# Mutating a nanobody against histidine-rich glycoprotein

Our target is the cystatin domain of human histidine-rich glycoprotein: NTKDSPVLIDFFEDTERYRKQANKALEKYKEENDDFASFRVDRIERVARVRGGEGTGYFVDFSVRNCPRHHFPRHPNVFGFCRADLFYDVEALDLESPKNLVINCEVFDPQEHENING

Our starting nanobody, numbered sequentially like the target, is: QVQLQESGGGLVQPGGSLRLSCAASGYTYGRYIMNWVRQAPGEGREWVSGIFFNGGFKYYADSVKGRFTIARDNVKNTLYLLMDSLKSDDTAVYYCARYDIDLEARRVTIYWGQGTQVTVSS

The two are predicted to dock like this:
Amino acid sequence: NTKDSPVLIDFFEDTERYRKQANKALEKYKEENDDFASFRVDRIERVARVRGGEGTGYFVDFSVRNCPRHHFPRHPNVFGFCRADLFYDVEALDLESPKNLVINCEVFDPQEHENING
Amino acid sequence: QVQLQESGGGLVQPGGSLRLSCAASGYTYGRYIMNWVRQAPGEGREWVSGIFFNGGFKYYADSVKGRFTIARDNVKNTLYLLMDSLKSDDTAVYYCARYDIDLEARRVTIYWGQGTQVTVSS
């Protein structure tokens, strides 16, 4: 067994505390993904924190949805799901300025949802 | 499902260099940390270095800091450990290990490779 791993992993139930981080991540995603321009953060589904010697990472899973009331009928209300990884160096004083932020999002596809259960 | 195969070990003189590789197969999505862990004869396992799957943080044990560099090639799905200024104390079997972090299950699963021998001797 590895005795001295320096990485501590915590899973959080109070996920809403990380809504600012989810919003920041989605705004970064929108900079290169115009298809998501009308999407907003919906729910913060899961959050984990990974603490290591050189800093702290937050893994934030959240849903997004567009706001169809301002769209023509050809743009239906859809959900998306985003996975954001935010990394803060050991010297960071707050969670506003991650050293690195990687986010990937996808639209919920009913066909893929049906295939999840095999 | 995740399989890890190390290579690149060998015999090297003190002060020398080696590059270890760990080829990974299986799914590449999700959140995980790739690690190098070593075990010298008659000793327990000692964590050496780790890197987040997306290249975020890299971190090192104090005993190797400044001498070893961890790196990842996402296209080839391969983890590297570049070892410089090798010492006799670095002699060990080096294992690649993948720590999968499942946020939904709130669980960490560890996958181990088979190991590659590094021997630092005159």
């Amino acid at each position: 067994n590895t005795k001295d791993s320096p990485v501590l992993i915590d899973f959080f139930e109070d996920t809403e505390r990380y809504r600012k981080q989810a919003n920041k991540a989605l705004e970064k995603y929108k900079e290169e993904n115009d298809d998501f321009a009308s999407f907003r953060v919906d729910r913060i589904e899961r959050v984990a924190r990974v603490r290591g010697g050189e800093g702290t990472g937050y893994f934030v899973d959240f849903s997004v949805r567009n706001c169809p009331r301002h769209h023509f009928p050809r743009h239906p209300n859809v959900f998306g799901f985003c996975r954001a990884d935010l990394f803060y160096d050991v010297e960071a004083l707050d969670l506003e300025s991650p050293k690195n932020l990687v986010i990937n999002c996808e639209v919920f596809d009913p066909q893929e949802h049906e295939n999840i259960n095999g | 499902q995740v399989q890890l195969q190390e290579s690149g070990g060998g015999l090297v003189q003190p002060g020398g260099s080696l590059r270890l590789s760990c080829a990974a197969s299986g799914y590449t999505y999700g959140r995980y940390i790739m690690n190098w862990v070593r075990q010298a004869p008659g000793e327990g396992r000692e964590w050496v270095s780790g890197i987040f799957f997306n290249g975020g943080f890299k971190y090192y044990a104090d005993s190797v800091k400044g001498r070893f560099t961890i790196a990842r090639d996402n296209v080839k799905n391969t983890l590297y450990l570049l070892m410089d200024s090798l010492k006799s104390d670095d002699t060990a079997v080096y294992y690649c290990a993948r720590y999968d972090i499942d946020l939904e299950a709130r669980r960490v699963t560890i996958y181990w490779g088979q190991g590659t021998q590094v021997t630092v001797s005159s």

Every structure and every change in binding we discuss is a prediction, with nothing measured.

## p.Arg31Asn, p.Asn54Val and p.Tyr59Met

We begin with these three mutations together, and computed binding goes down. In the binder's CDR1 loop, Arg31 forms salt bridges with target Asp61 and Asp85, which neutral asparagine cannot make. In CDR2, Val54 gives up a hydrogen bond to target Asp85, and Met59 trades target Val7 for Gly52. The lost charge is a plausible culprit, but we cannot separate the three. The starting design remains the reference, our best so far.

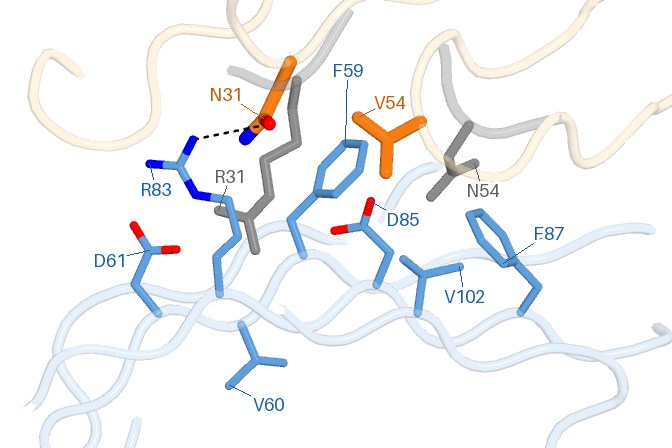
Here are p.Arg31Asn and p.Asn54Val, old side chains gray and new ones orange, with target residues including Asp61, Asp85 and Phe87 in blue. In every panel, a dashed line is a polar contact in that particular model; the description keeps to bonds found in a majority of the models.

## p.Phe52Ile, p.Phe57Tyr and p.Leu103Ile

The predicted effect of this trio is probably negative. Binder Tyr57 adds hydrogen bonds to target Tyr88 and Asp89. However, the smaller Ile52 loses target Val50, and Ile103, in CDR3, loses target Val47. Perhaps the new polar contacts fail to repay the lost packing. We keep the reference.

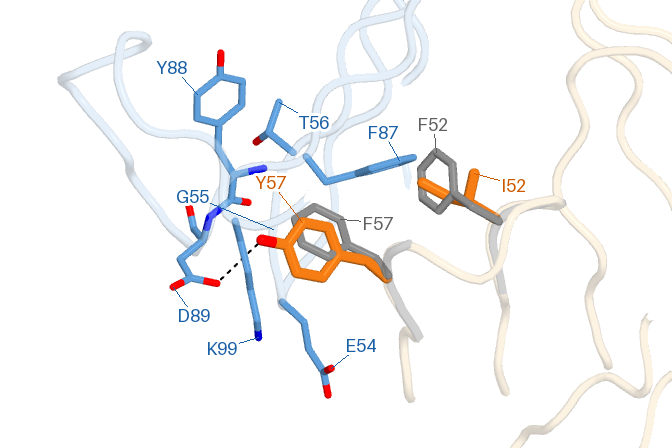
We see p.Phe57Tyr and p.Phe52Ile with target Phe87, Tyr88 and Asp89.

## p.Arg31Phe and p.Asn54His

This pair is predicted to diminish binding sharply, so we drop it. In the reference, both binder positions engage target Asp85. Phenylalanine offers that acid no charge partner, which may be the trouble, but the mutant cannot be placed reliably enough for us to read its contacts.

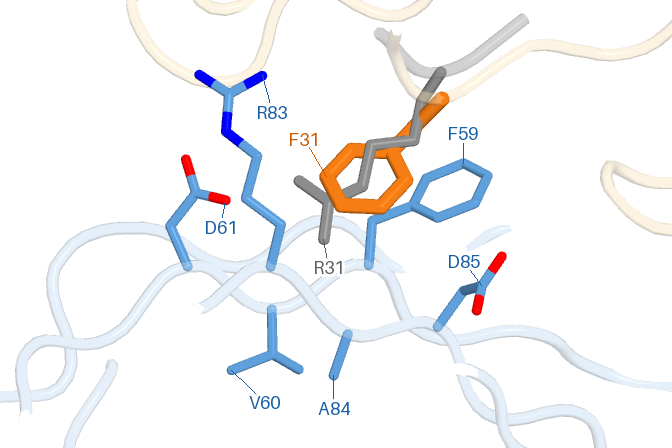
This is p.Arg31Phe with target Phe59, Asp61, Arg83 and Asp85.

## p.Asn54Met

With p.Asn54Met alone, computed binding is about the same, and the reference stays. The binder exchanges a hydrogen bond to target Asp85 for methionine packing against target Asp85 and Val102. So Asn54 looks replaceable, which turns our suspicion for the earlier losses toward position 31.

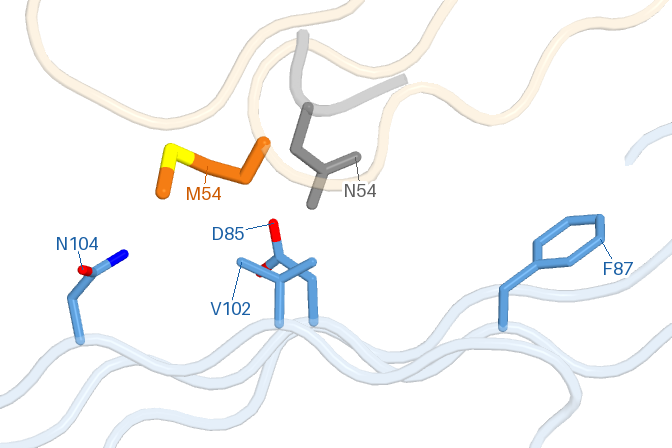
Target Asp85, Phe87 and Val102 accompany p.Asn54Met.

## p.Phe53Tyr

For p.Phe53Tyr, in CDR2, the predicted effect is positive. Phenylalanine only grazes target Asp85, whereas tyrosine forms a hydrogen bond with it. We have added just a hydroxyl, a good donor for a carboxylate, so that bond is the likely explanation. This mutant becomes the reference.

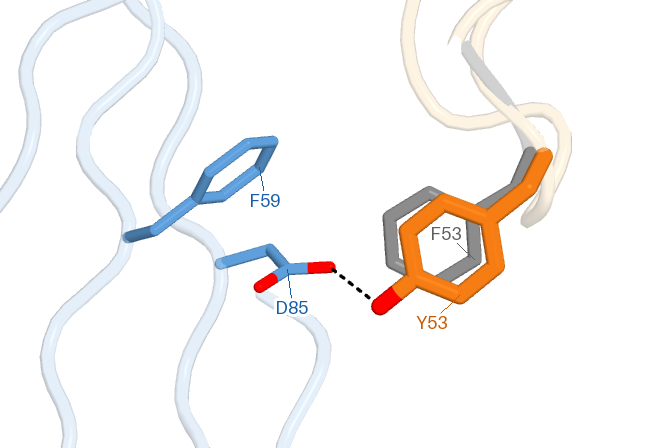
Here p.Phe53Tyr appears with target Phe59 and Asp85.

## p.Gly56Ala and p.Thr109Ile

Make these two mutations, and computed binding goes up. In CDR2, alanine's methyl group turns a glancing contact with target Phe87 into steady packing, although binder Asn54 loses its hydrogen bond to target Asp85. Binder position 109, in CDR3, has no lasting contact before or after. Covering the aromatic ring may be what helps, but neither mutation is tested alone. We carry both forward.

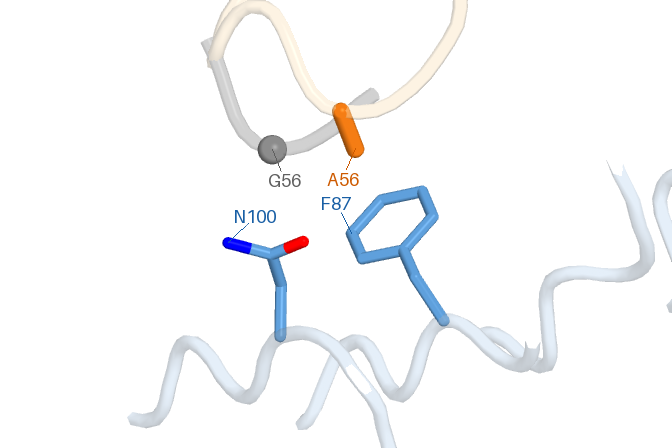
We see p.Gly56Ala beside target Phe87 and Asn100.

## p.Phe57Leu, p.Tyr99Trp and p.Ala105Arg

Together, these are predicted to boost binding. In CDR3, Tyr99 hardly reaches target Ser5, while the larger tryptophan rests on target Val7 and Ile9, good hydrophobic partners for an indole ring. Binder Leu57 loses target Glu54 but retains Gly55, Thr56 and Phe87, and binder Arg105 finds no regular partner. The added hydrophobic contact is a reasonable explanation, though the credit belongs to the set. All three enter the reference.

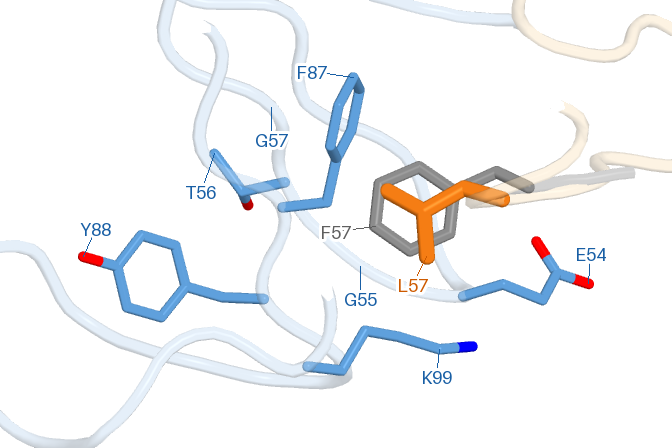
This view shows p.Phe57Leu with target Glu54, Gly55, Thr56 and Phe87.

## p.Phe52Ile

Now p.Phe52Ile returns alone, and the predicted effect is roughly neutral. The binder's phenylalanine spans target Val50, Phe59 and Phe87, while isoleucine keeps only Phe87. You might expect a penalty, and the local contacts do not explain its absence. We keep phenylalanine.

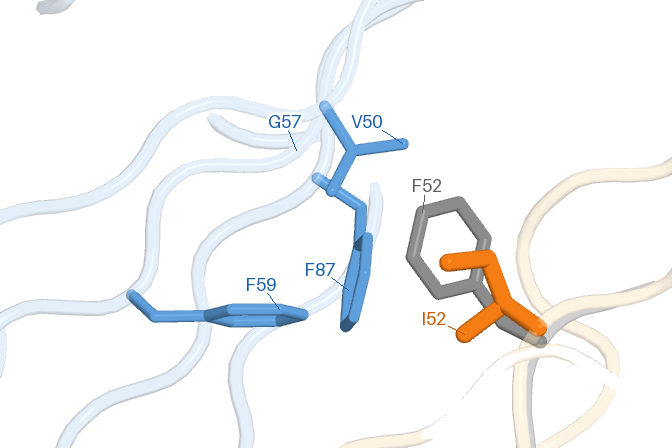
Target Val50, Phe59 and Phe87 are drawn with p.Phe52Ile.

## p.Arg31Val and p.Arg106Leu

When both arginines are replaced, computed binding goes down. Binder Val31 still touches target Phe59 but loses the salt bridges to Asp61 and Asp85. In CDR3, Leu106 likewise keeps target Phe11 and loses the bridge to Glu13. Hydrophobic contact apparently cannot make up for the combined loss of charge pairing, so the reference stands.

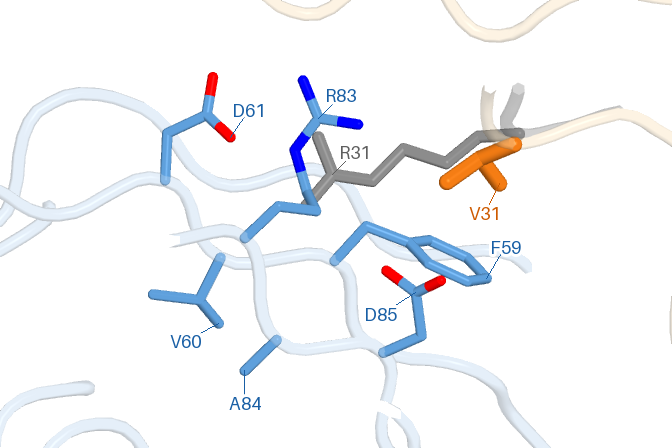
Here is p.Arg31Val with target Phe59, Asp61 and Asp85.

## p.Tyr29Gly, p.Phe52Met and p.Arg106Lys

This combination leaves computed binding essentially unchanged. Flexible Met52 reaches the same hydrophobic target residues as phenylalanine, and binder Lys106 preserves the salt bridge with target Glu13. Tyr29, in CDR1, has no stable contact to lose. The chemistry is largely conserved, which probably explains the tie. We adopt none of them.

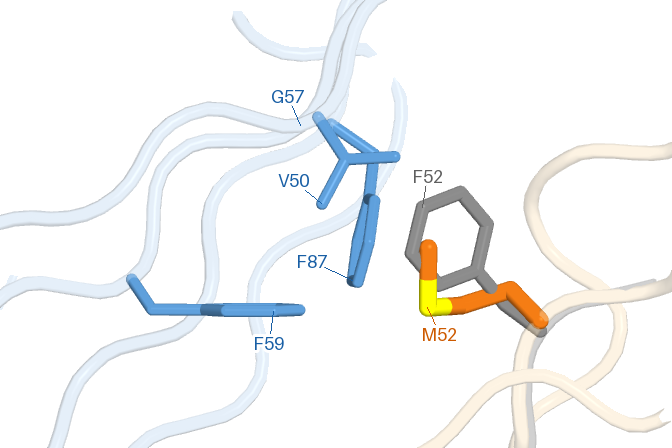
We see p.Phe52Met with target Val50, Phe59 and Phe87.

## p.Tyr53Arg, p.Lys58Tyr and p.Asp102Val

For this mutant the predicted effect is negative, and we set it aside. Binder Arg53 loses tyrosine's hydrogen bond and packing with target Asp85, while binder positions 58 and 102 stay at the fringe. The loss at 53 is the likeliest cause, given tyrosine's earlier gain. Notice that putting a positive charge near an acid does not guarantee a salt bridge.

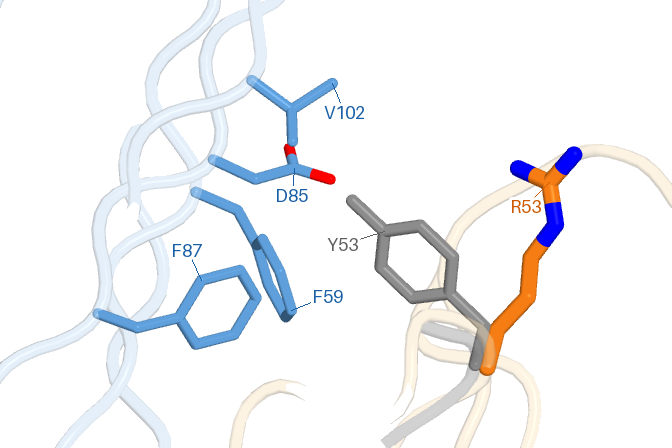
This is p.Tyr53Arg with target Phe59, Asp85 and Phe87.

## p.Arg106Phe

Computed binding hardly moves with p.Arg106Phe, and the reference is unchanged. The salt bridge to target Glu13 disappears, but the new ring lies against target Phe11, Glu13 and Arg46. Packing may compensate, or the bridge may contribute little. Either way, Arg31 looks the more important of the two binder arginines we removed together.

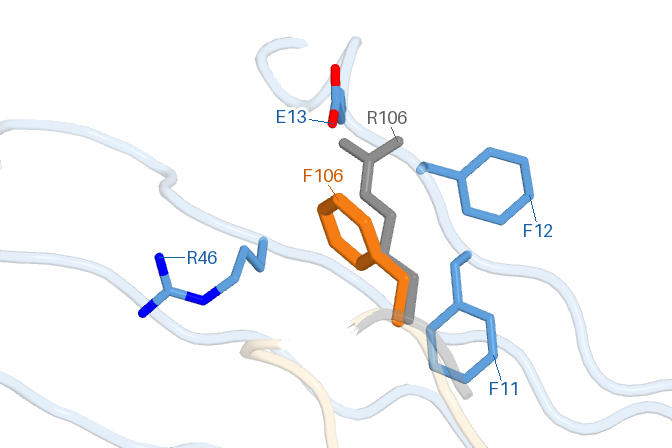
Target Phe11, Glu13 and Arg46 appear around p.Arg106Phe.

## p.Tyr59Leu, p.Ile101Met and p.Arg107Leu

The predicted effect of these three is about neutral. Binder Leu59 loses target Val7 and the hydrogen bond to the Gly55 backbone, but still meets Gly52 and Glu54. In CDR3, Met101 swaps target Phe11 for Val50, and position 107 remains marginal. One hydrophobic contact seems able to stand in for another. We stay with the reference.

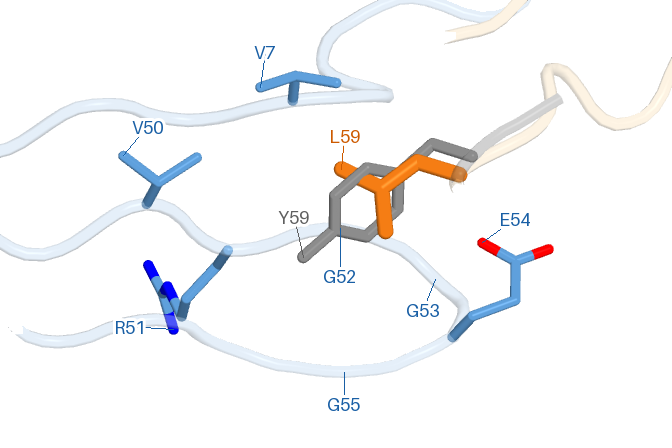
Here p.Tyr59Leu is shown with target Val7, Gly52, Glu54 and Gly55.

## p.Leu57Pro, p.Tyr59Lys and p.Asp102Leu

With this set, computed binding goes down a long way. Binder Pro57 keeps target Phe87 but loses Gly55 and Thr56. Binder Lys59 still hydrogen-bonds to the target backbone, and Leu102 only brushes target Phe11. Proline restricts the backbone and lacks an amide hydrogen, so it may distort CDR2, although the new lysine charge could also be costly. We discard all three.

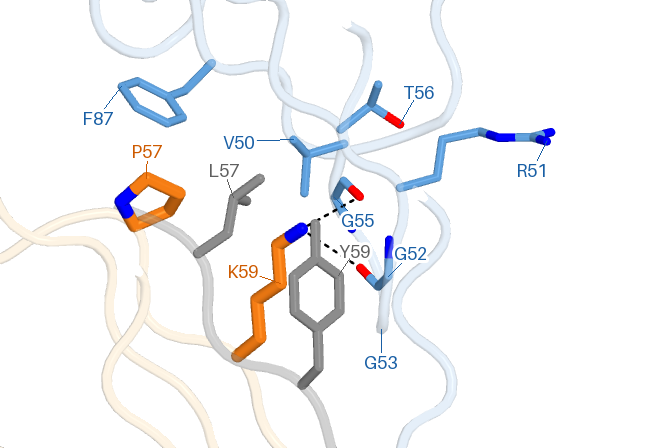
We see p.Tyr59Lys and p.Leu57Pro with target Gly52, Gly55, Thr56 and Phe87.

## p.Arg31His, p.Ile33Trp and p.Arg106Tyr

These mutations are predicted to diminish binding greatly. Binder His31 offers target Asp61 and Asp85 hydrogen bonds in place of salt bridges, and binder Tyr106 loses target Glu13. In CDR1, bulky Trp33 reaches beyond target Val50 to Val7 and Ile9, while binder Ile101 loses its contact with Ile9. Weaker charge pairing and crowding could both contribute. The reference holds.

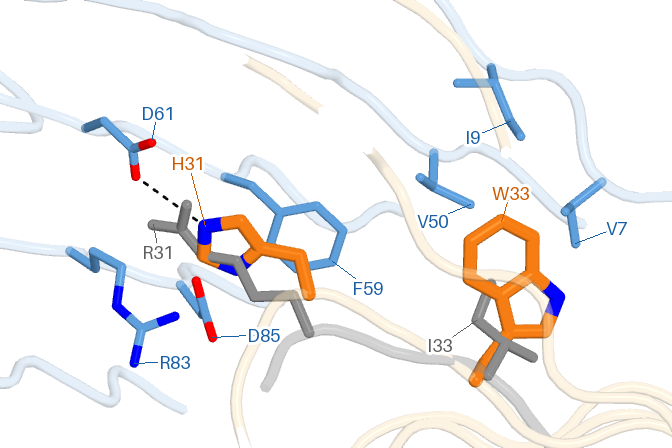
This view shows p.Arg31His and p.Ile33Trp with target Val7, Ile9, Val50, Asp61 and Asp85.

## p.Tyr29Gly, p.Asp100Thr and p.Arg107Glu

Here computed binding stays about level, and we retain the reference. Binder positions 29 and 100 make no persistent contact, and 107 only skims target Phe11 with either charge. They are presumably too peripheral to matter much.

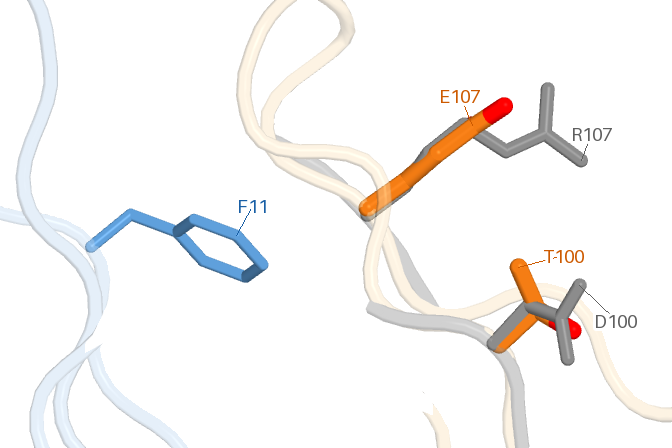
Here are p.Arg107Glu and p.Asp100Thr with target Phe11.

## What this target wants

Our best design carries p.Phe53Tyr, p.Gly56Ala, p.Phe57Leu, p.Tyr99Trp, p.Ala105Arg and p.Thr109Ile. Its predicted binding is far better than the starting nanobody's, and its interface is modelled with confidence.

Its sequence is: QVQLQESGGGLVQPGGSLRLSCAASGYTYGRYIMNWVRQAPGEGREWVSGIFYNGALKYYADSVKGRFTIARDNVKNTLYLLMDSLKSDDTAVYYCARWDIDLERRRVIIYWGQGTQVTVSS

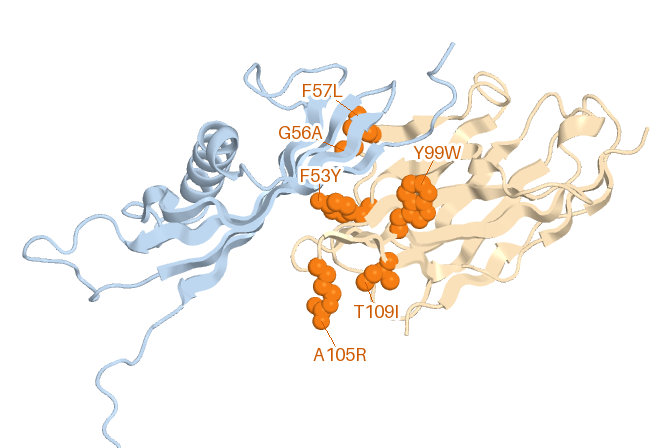
The whole complex has the target in pale blue, the binder in pale orange and the mutated side chains as orange spheres.

So what do the predictions favor? First, partners for the target's acids: binder Arg31 for Asp61 and Asp85, and binder Tyr53 to donate a hydrogen bond to Asp85. Every mutant lacking Arg31 fares worse, though each carries other mutations too.

Second, they favor hydrophobic cover of the target's strands. Binder Ala56 and Leu57 meet target Phe87, binder Trp99 meets target Val7 and Ile9, and binder Phe52, Ile101 and Leu103 gather around target Phe59. There is some latitude: binder position 52 tolerates isoleucine or methionine, and 106 tolerates lysine or phenylalanine.

Finally, they argue against removing the charge at binder position 31 or the hydroxyl at 53. Be wary also of proline at 57 and tryptophan at 33, remembering that we have seen those two only alongside other mutations.